# Side-chain substitutions in a minibinder against a COQ10 START domain protein

The target is a coenzyme Q-binding protein from Pasteurellaceae, of the COQ10 START domain family.

Target sequence: MPTINQSALVPYSAAQMYQLVNNYERYPEFVPGCVNGRTLTQNGHELTAELVISKAGIRQQFTTRNQMVENRSIKMQLVEGPFRFLQGEWQFDELDECCCKIALKLEFEFSNPLIAMAFGQIFTHLTSKMIDAFKQRAREVYHGAN

Starting binder, 70 residues: GKEALMEELRRLIEAGRPISREKVEELLAEAKRYLPEESVRHVEKVFAKAEAGKVSGELVVSMMLFHLED

This is the structural model for those sequences.
Amino acid sequence: MPTINQSALVPYSAAQMYQLVNNYERYPEFVPGCVNGRTLTQNGHELTAELVISKAGIRQQFTTRNQMVENRSIKMQLVEGPFRFLQGEWQFDELDECCCKIALKLEFEFSNPLIAMAFGQIFTHLTSKMIDAFKQRAREVYHGAN
Amino acid sequence: GKEALMEELRRLIEAGRPISREKVEELLAEAKRYLPEESVRHVEKVFAKAEAGKVSGELVVSMMLFHLED
């Protein structure tokens, strides 16, 4: 079962990083392999997000239900997609008024063995670059450290 | 070179041990060879906070790495 467990310390607040991660409609601008992202529904501290990942001629769409604690965490559970299992969590730990620790934990298993063979390493690689993508996006959007 | 410095910074962060003031100063002096003045000023500001006990030396090293990765 592929897993991602990564973290980084960044010179941005937890609120700043949470805002970038929770803005799924902007993912195509900077998230590797993401060609579409949207928030389908939102009610209180729960939303449903749809992402489309395309790489090497393979296009996959999935939807998660996300439970949010503002500026602190986003827990993701699979609603629909090519997975038998997908769940994950973003955590944002404020360290100082200008700095935070961001962490991503993700576990998944594709439901179709042929898709797993063809796309599994690609998807694992793209998701392993998520922290780096958000670090770079933060540099662009916030234009310097606090 | 720069890549070797970045790898050392990653190793120090991964170890999770306190990093001495002297080691932080040594790393910063080397990092200045690869960083623009703006990035150096930011890291120095974080270092001043670490000397005041407000943040850890590990945060200083992490911010060096953050800027080197840019």

The target's site comprised Leu9, Val10, Leu95, Asp96 and Cys99 in strands, Pro11, Tyr12, Glu97 and Cys98 in loops, and the helical residues Lys135 and Arg139. The binder faced it mainly with helices 3 and 4.

Nothing was measured at the bench: all structures and effects on binding are computed predictions. Each candidate was built on the current lead, initially the starting binder, and compared with it. Substitutions always refer to the binder.

## Candidate 1: S62N

Ser62, in the binder's helix 4, lay against target Leu9. With asparagine there, predicted binding was stronger, and this candidate became the current lead.

Asn62 still touched Leu9, while binder Lys45 gained a hydrogen bond to the backbone of target Asn146. A small shift in the pose may have helped, but the local contacts gave no clear explanation.

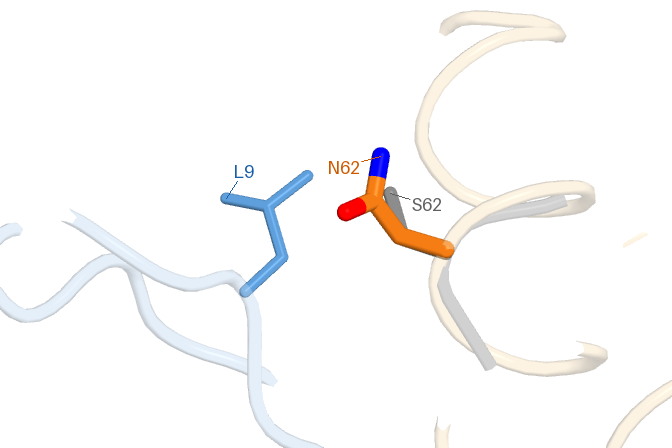
S62N beside target Leu9, with the old side chain in gray, the new one in orange and the target in blue. These views use one predicted model apiece and draw its polar contacts as dashes; the text goes by what most predictions agree on, which may be fewer bonds.

## Candidate 2: V46M + N62L

Val46 in helix 3 only grazed target Cys98, and Asn62 rested on target Leu9. The pair produced a large predicted loss and was dropped.

No reliable pose emerged. Leucine looks like a natural partner for Leu9, but either it or the longer methionine may have fitted poorly.

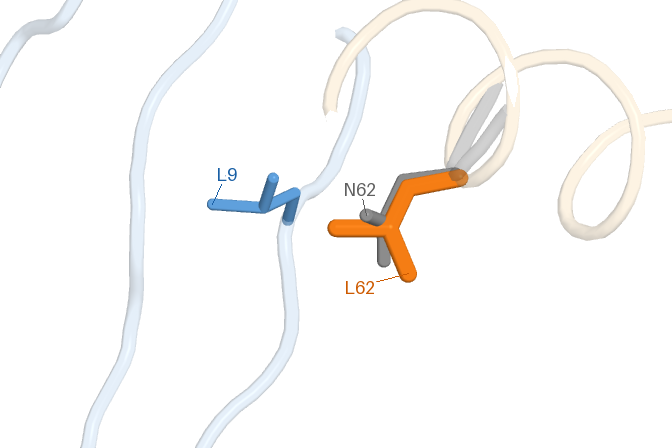
N62L near target Leu9, overlaid on the earlier pose.

## Candidate 3: K49M + F66Q + E69S

Lys49 in helix 3 formed salt bridges with target Asp96 and Glu97, as Glu69 in helix 4 did with Lys135 and Arg139. Phe66, also in helix 4, contacted target Pro11, Tyr12, Lys135 and Arg139, with a backbone hydrogen bond to the last. Predicted affinity fell sharply.

The binder could not be placed with confidence. Removing two charges and a central aromatic ring at once offered several possible causes.

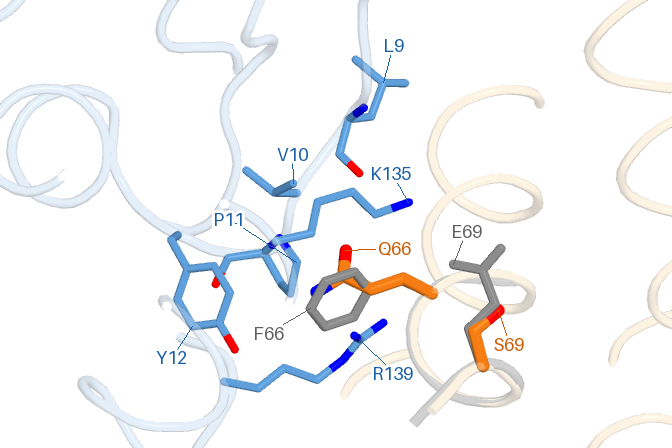
F66Q + E69S overlaid on the earlier pose, with target Pro11, Tyr12, Lys135 and Arg139.

## Candidate 4: V46L

Leucine added one carbon to Val46, which just brushed target Cys98. Predicted binding was essentially unchanged, so the lead stayed.

Leu46 reached target Cys99, and Phe66 picked up target Val10. However, binder His42 lost target Ala145, and the Lys45 hydrogen bond disappeared. These changes may have cancelled out.

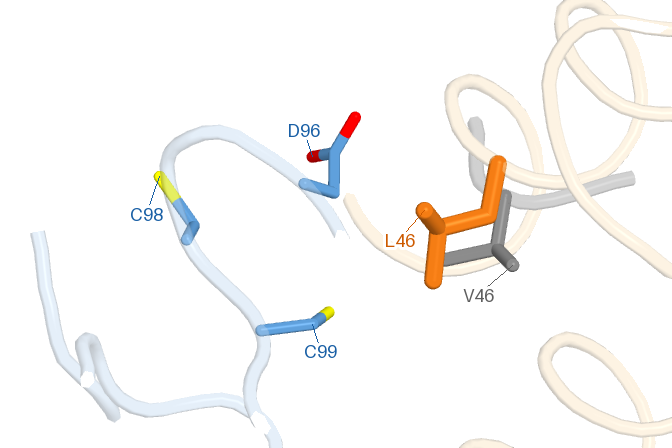
V46L with target Asp96, Cys98 and Cys99.

## Candidate 5: H67F

His67 in helix 4 had only marginal contact with target Ala145. Phenylalanine was predicted to destabilize the complex severely and was not kept.

The pose became uncertain. So slight an original contact did not explain the loss, though the larger ring may have fitted badly among the neighbors it had in this design.

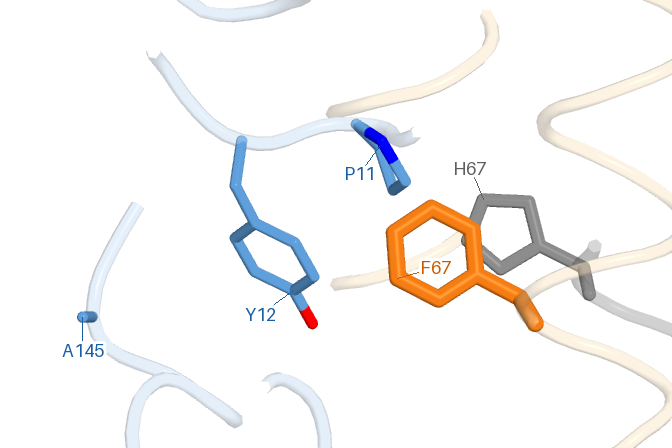
H67F with target Pro11, Tyr12 and Ala145.

## Candidate 6: E69Q

Glu69 paired with target Lys135 and Arg139, and glutamine kept its approximate shape without its charge. The candidate was expected to be a much weaker binder.

It had no dependable pose. An amide can form hydrogen bonds but not salt bridges, so this single substitution suggested that the negative charge mattered.

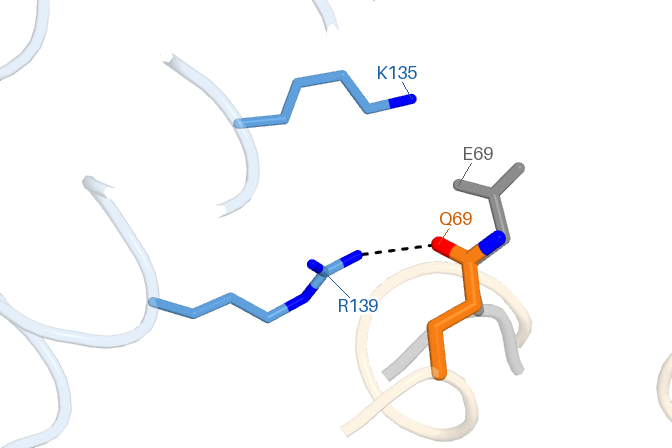
E69Q facing target Lys135 and Arg139.

## Candidate 7: L59Y + N62S + E69K

Leu59 in helix 4 sat against target Leu9 and Cys99, Asn62 touched Leu9, and Glu69 bridged to Lys135 and Arg139. Predicted binding was far weaker.

No binding mode was well defined. Lysine probably put like charges together, and the return to Ser62 undid an earlier predicted gain. The bulky tyrosine could not be judged separately.

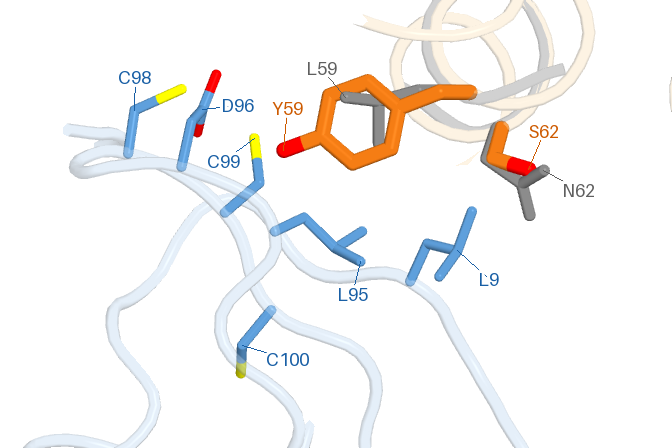
L59Y + N62S overlaid on the earlier pose, near target Leu9, Leu95 and Cys99.

## Candidate 8: N62Q + D70E

Both substitutions added a methylene: one to Asn62, next to target Leu9, and one to the terminal Asp70, which lay against target Arg139. The result was a large predicted loss.

The model found no convincing placement. Since the functional groups were preserved, extra length or flexibility at either position was a plausible cause.

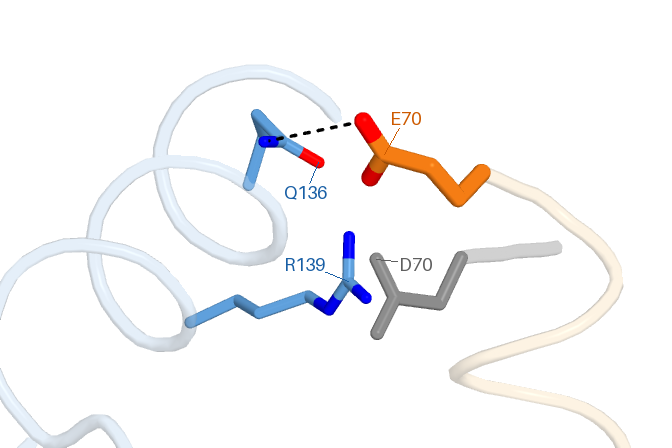
D70E with target Gln136 and Arg139.

## Candidate 9: H42Q

His42 in helix 3 contacted target Pro11 and Ala145. With glutamine, predicted affinity fell, and the lead was retained.

The resulting pose was unreliable. A flat ring can lie against proline, and a flexible polar chain probably covered that surface less well.

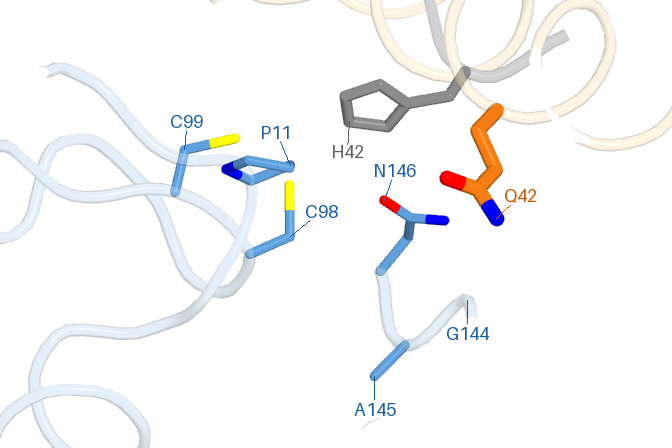
H42Q with target Pro11, Cys98, Cys99 and Ala145.

## Candidate 10: N62G + F66L + E69D

This set shrank three helix 4 residues: Asn62 on target Leu9, Phe66 between the Pro11 loop and the target helix, and Glu69 opposite Lys135 and Arg139. It was predicted to destabilize the complex greatly.

No trustworthy pose remained. Glycine tends to weaken helices, leucine fills less space than phenylalanine, and aspartate has less reach than glutamate. Any of these could have contributed.

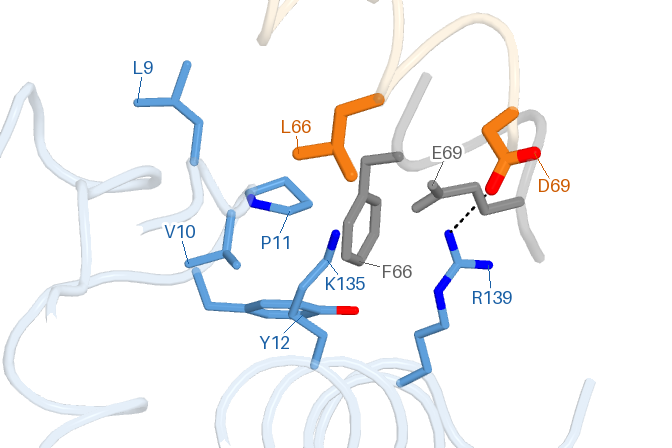
F66L + E69D with target Pro11, Tyr12, Lys135 and Arg139.

## Candidate 11: M63N + E69K + D70H

Met63 in helix 4 covered target Leu9, Val10, Pro11 and Cys99, while Glu69 and Asp70 met the basic patch around target Arg139. A much weaker binder was expected from this combination.

Its position on the target was unresolved. Asparagine likely suited the nonpolar patch poorly, and the binder's end had lost both acidic side chains facing that arginine.

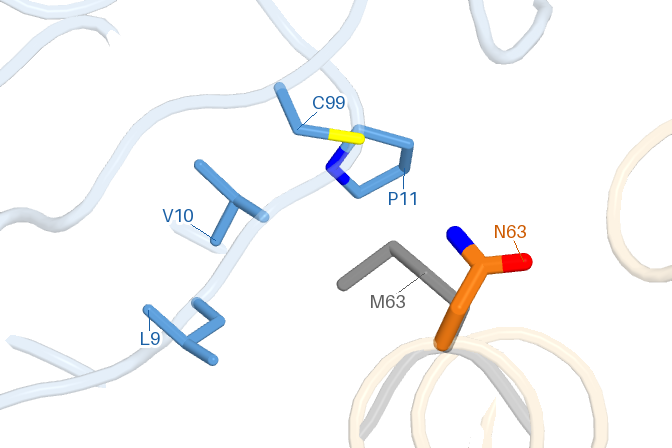
M63N overlaid on the earlier pose, with target Leu9, Val10, Pro11 and Cys99.

## Candidate 12: H42F + K49W + M63L

His42 and Met63 both touched target Pro11, and Lys49 paired with target Asp96 and Glu97. Predicted affinity dropped steeply.

There was no credible pose to inspect. A bulky, neutral tryptophan opposite two acids was a reasonable suspect, but the individual effects could not be separated.

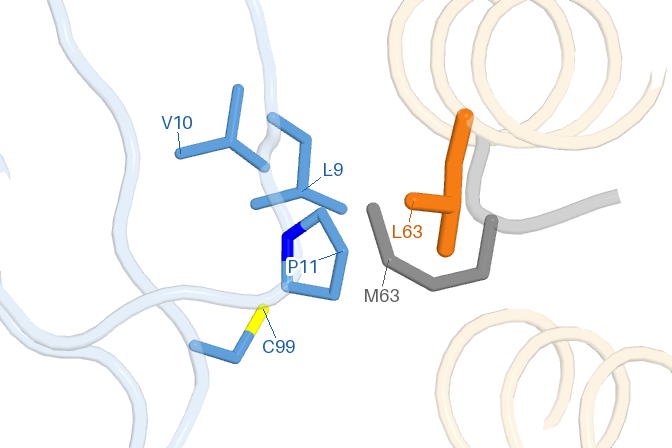
M63L with target Leu9, Val10, Pro11 and Cys99.

## Candidate 13: V55E

Val55, in the loop before helix 4, made glancing contact with target Asp96. Glutamate made predicted binding much weaker.

The model could not settle on a pose. Repulsion from Asp96 seemed likely, showing how even a peripheral position might restrict the choice of charge.

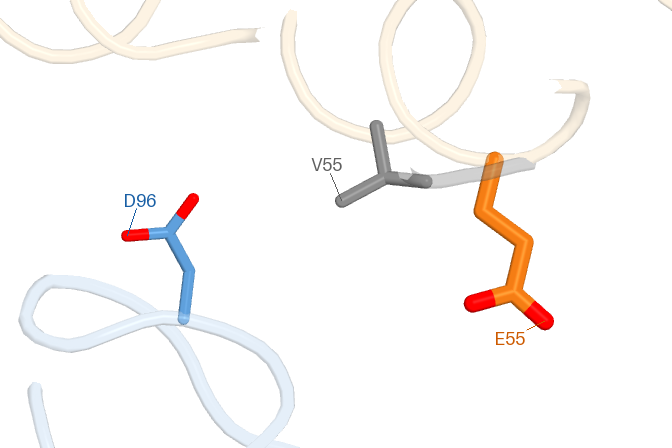
V55E beside target Asp96.

## Candidate 14: K49R + F66Y

These conservative substitutions affected Lys49, the partner of target Asp96 and Glu97, and Phe66, nestled among target Pro11, Tyr12, Lys135 and Arg139. They gave a predicted loss.

The pose was again doubtful, although both charge and aromaticity were retained. The tyrosine hydroxyl or the broader arginine head group may have been hard to accommodate.

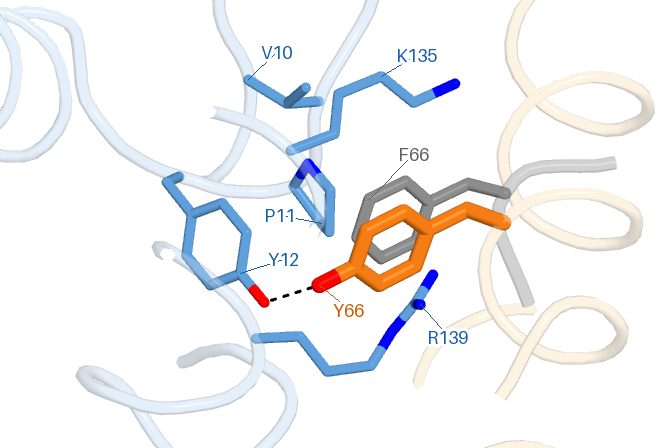
F66Y with target Val10, Pro11, Tyr12, Lys135 and Arg139.

## Candidate 15: K49D + F66V

Here Lys49, facing target Asp96 and Glu97, became acidic, and Phe66, spanning target Pro11 to Arg139, lost its ring. The candidate was expected to be a far weaker binder.

No confident arrangement was found. Aspartate probably repelled the target's acids, while valine was probably too short to fill the ring's space.

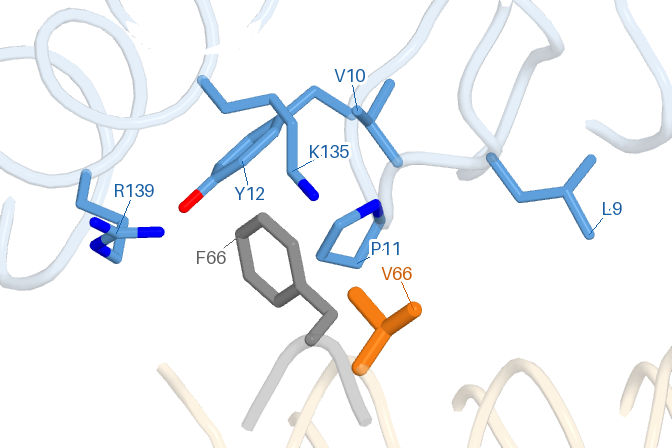
F66V with target Pro11, Tyr12, Lys135 and Arg139.

## Candidate 16: H42F + M63I + H67F

His42 contacted target Pro11 and Ala145, Met63 covered Leu9, Val10, Pro11 and Cys99, and His67 skimmed Ala145. Predicted binding was much stronger, and all three substitutions entered the current lead.

Phe42 lay against target Pro11, Cys98, Cys99 and Asn146. Ile63 contacted Val10, Pro11 and Cys99, and Phe67 reached Pro11 too. Binder Phe66 gained target Val10, while Lys45 lost its hydrogen bond.

The three new side chains apparently formed a hydrophobic cluster around the proline. H67F alone had caused a large predicted loss, and H42F had been part of another, so context evidently mattered. The more compact isoleucine may have made room for the rings, but no variant isolated that effect.

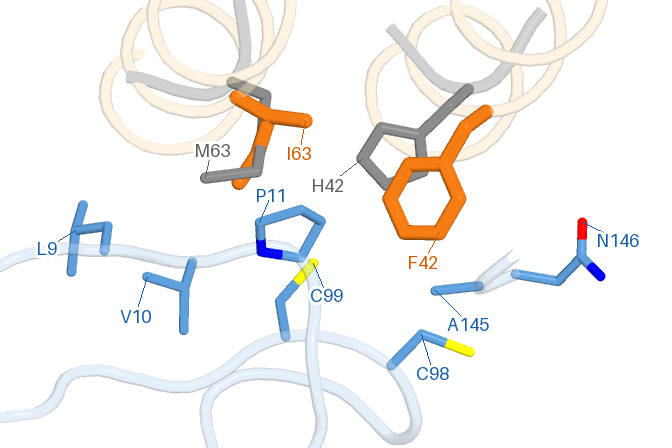
H42F + M63I with target Val10, Pro11, Cys98, Cys99 and Asn146.

## Candidate 17: N62I + F66L + F67M

Asn62 touched target Leu9, Phe66 stretched from target Val10 to Arg139, and Phe67 rested on Pro11. Replacing them brought a large predicted loss.

The binder had no well-supported pose. All three replacements were hydrophobic, which suggested that shape mattered as well as nonpolar character.

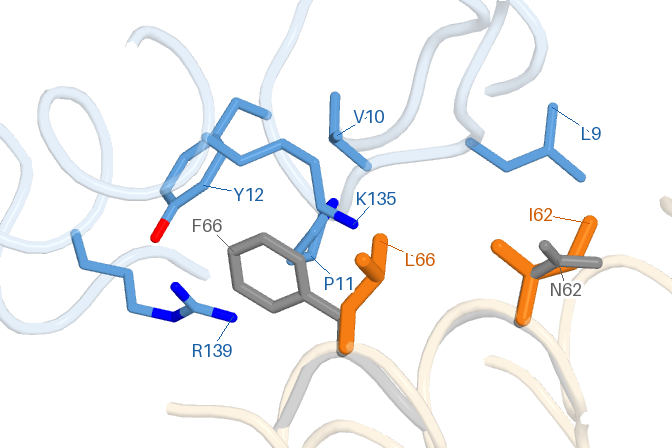
F66L + N62I overlaid on the earlier pose, with target Leu9, Pro11, Tyr12 and Arg139.

## Candidate 18: V46L + G57A

Val46 now lightly touched target Cys99, while Gly57 in helix 4 had no consistent target contact. The pair was predicted to stabilize the complex and was carried forward.

Leu46 packed against Cys99, and Ala57 still had no steady partner on the target. Alanine may have steadied the helix, or leucine may have suited the remodelled interface. V46L had been neutral on an earlier lead, so neither could be credited alone.

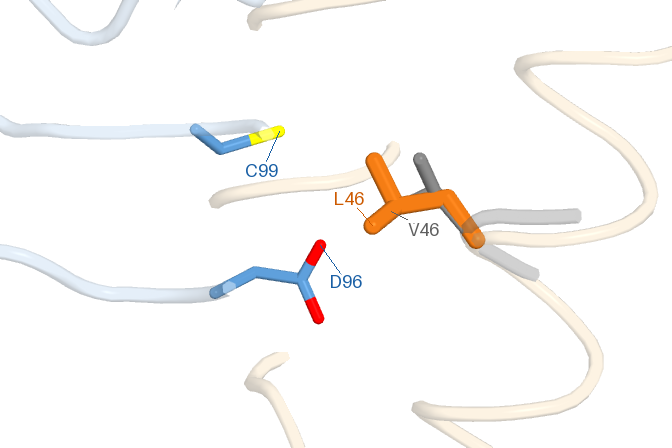
V46L with target Asp96 and Cys99.

## Candidate 19: F42M + V55S + N62Q

Phe42 covered target Pro11, Cys98 and Cys99, Val55 now sat against Asp96, and Asn62 touched Leu9. Predicted affinity fell substantially, and the lead stood.

No pose could be assigned with confidence. Losing the ring at 42 would fit the H42Q result, although the other two substitutions may also have contributed.

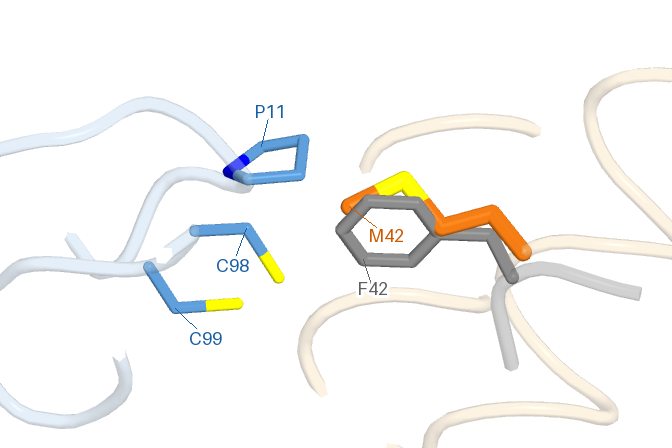
F42M with target Pro11, Cys98 and Cys99.

## The resulting design

The best design overall was candidate 18, carrying H42F + V46L + G57A + S62N + M63I + H67F. Its interface was confidently modelled, and its predicted binding was much stronger than that of the starting binder.

Final sequence: GKEALMEELRRLIEAGRPISREKVEELLAEAKRYLPEESVRFVEKLFAKAEAGKVSAELVVNIMLFFLED

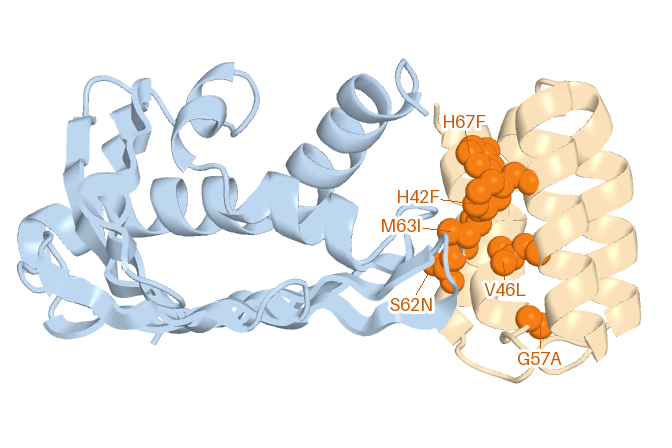
The whole final complex, with the target in pale blue, the binder in pale orange and side chains that differ from the start as orange spheres.

## What this target wants from a binder

The predictions favored a closely fitted hydrophobic cluster around target Val10, Pro11 and Cys99, supplied by binder Phe42, Ile63 and Phe67 together. Leu46 and Leu59 extended the coverage of Cys99, with Leu59 also reaching Leu9 and Leu95. Phe66 linked this patch to target Tyr12, Lys135 and Arg139. Every candidate that replaced it had weaker predicted binding, though all carried other substitutions too.

Around that core, the predictions favored Lys49 opposite target Asp96 and Glu97, a small uncharged Val55 beside Asp96, Asn62 on Leu9, and Asp70 against Arg139. Of these, only positions 55 and 62 were varied alone. Glu69 also appeared worth keeping: neutralizing it caused a large predicted loss on an earlier lead, although its salt bridges were not among the final design's contacts.

The predictions argued against placing acids near target Asp96, removing negative charge opposite Lys135 and Arg139, trading the rings at binder positions 42 and 66 for nonaromatic side chains, or adding Phe67 without the accompanying substitutions at 42 and 63.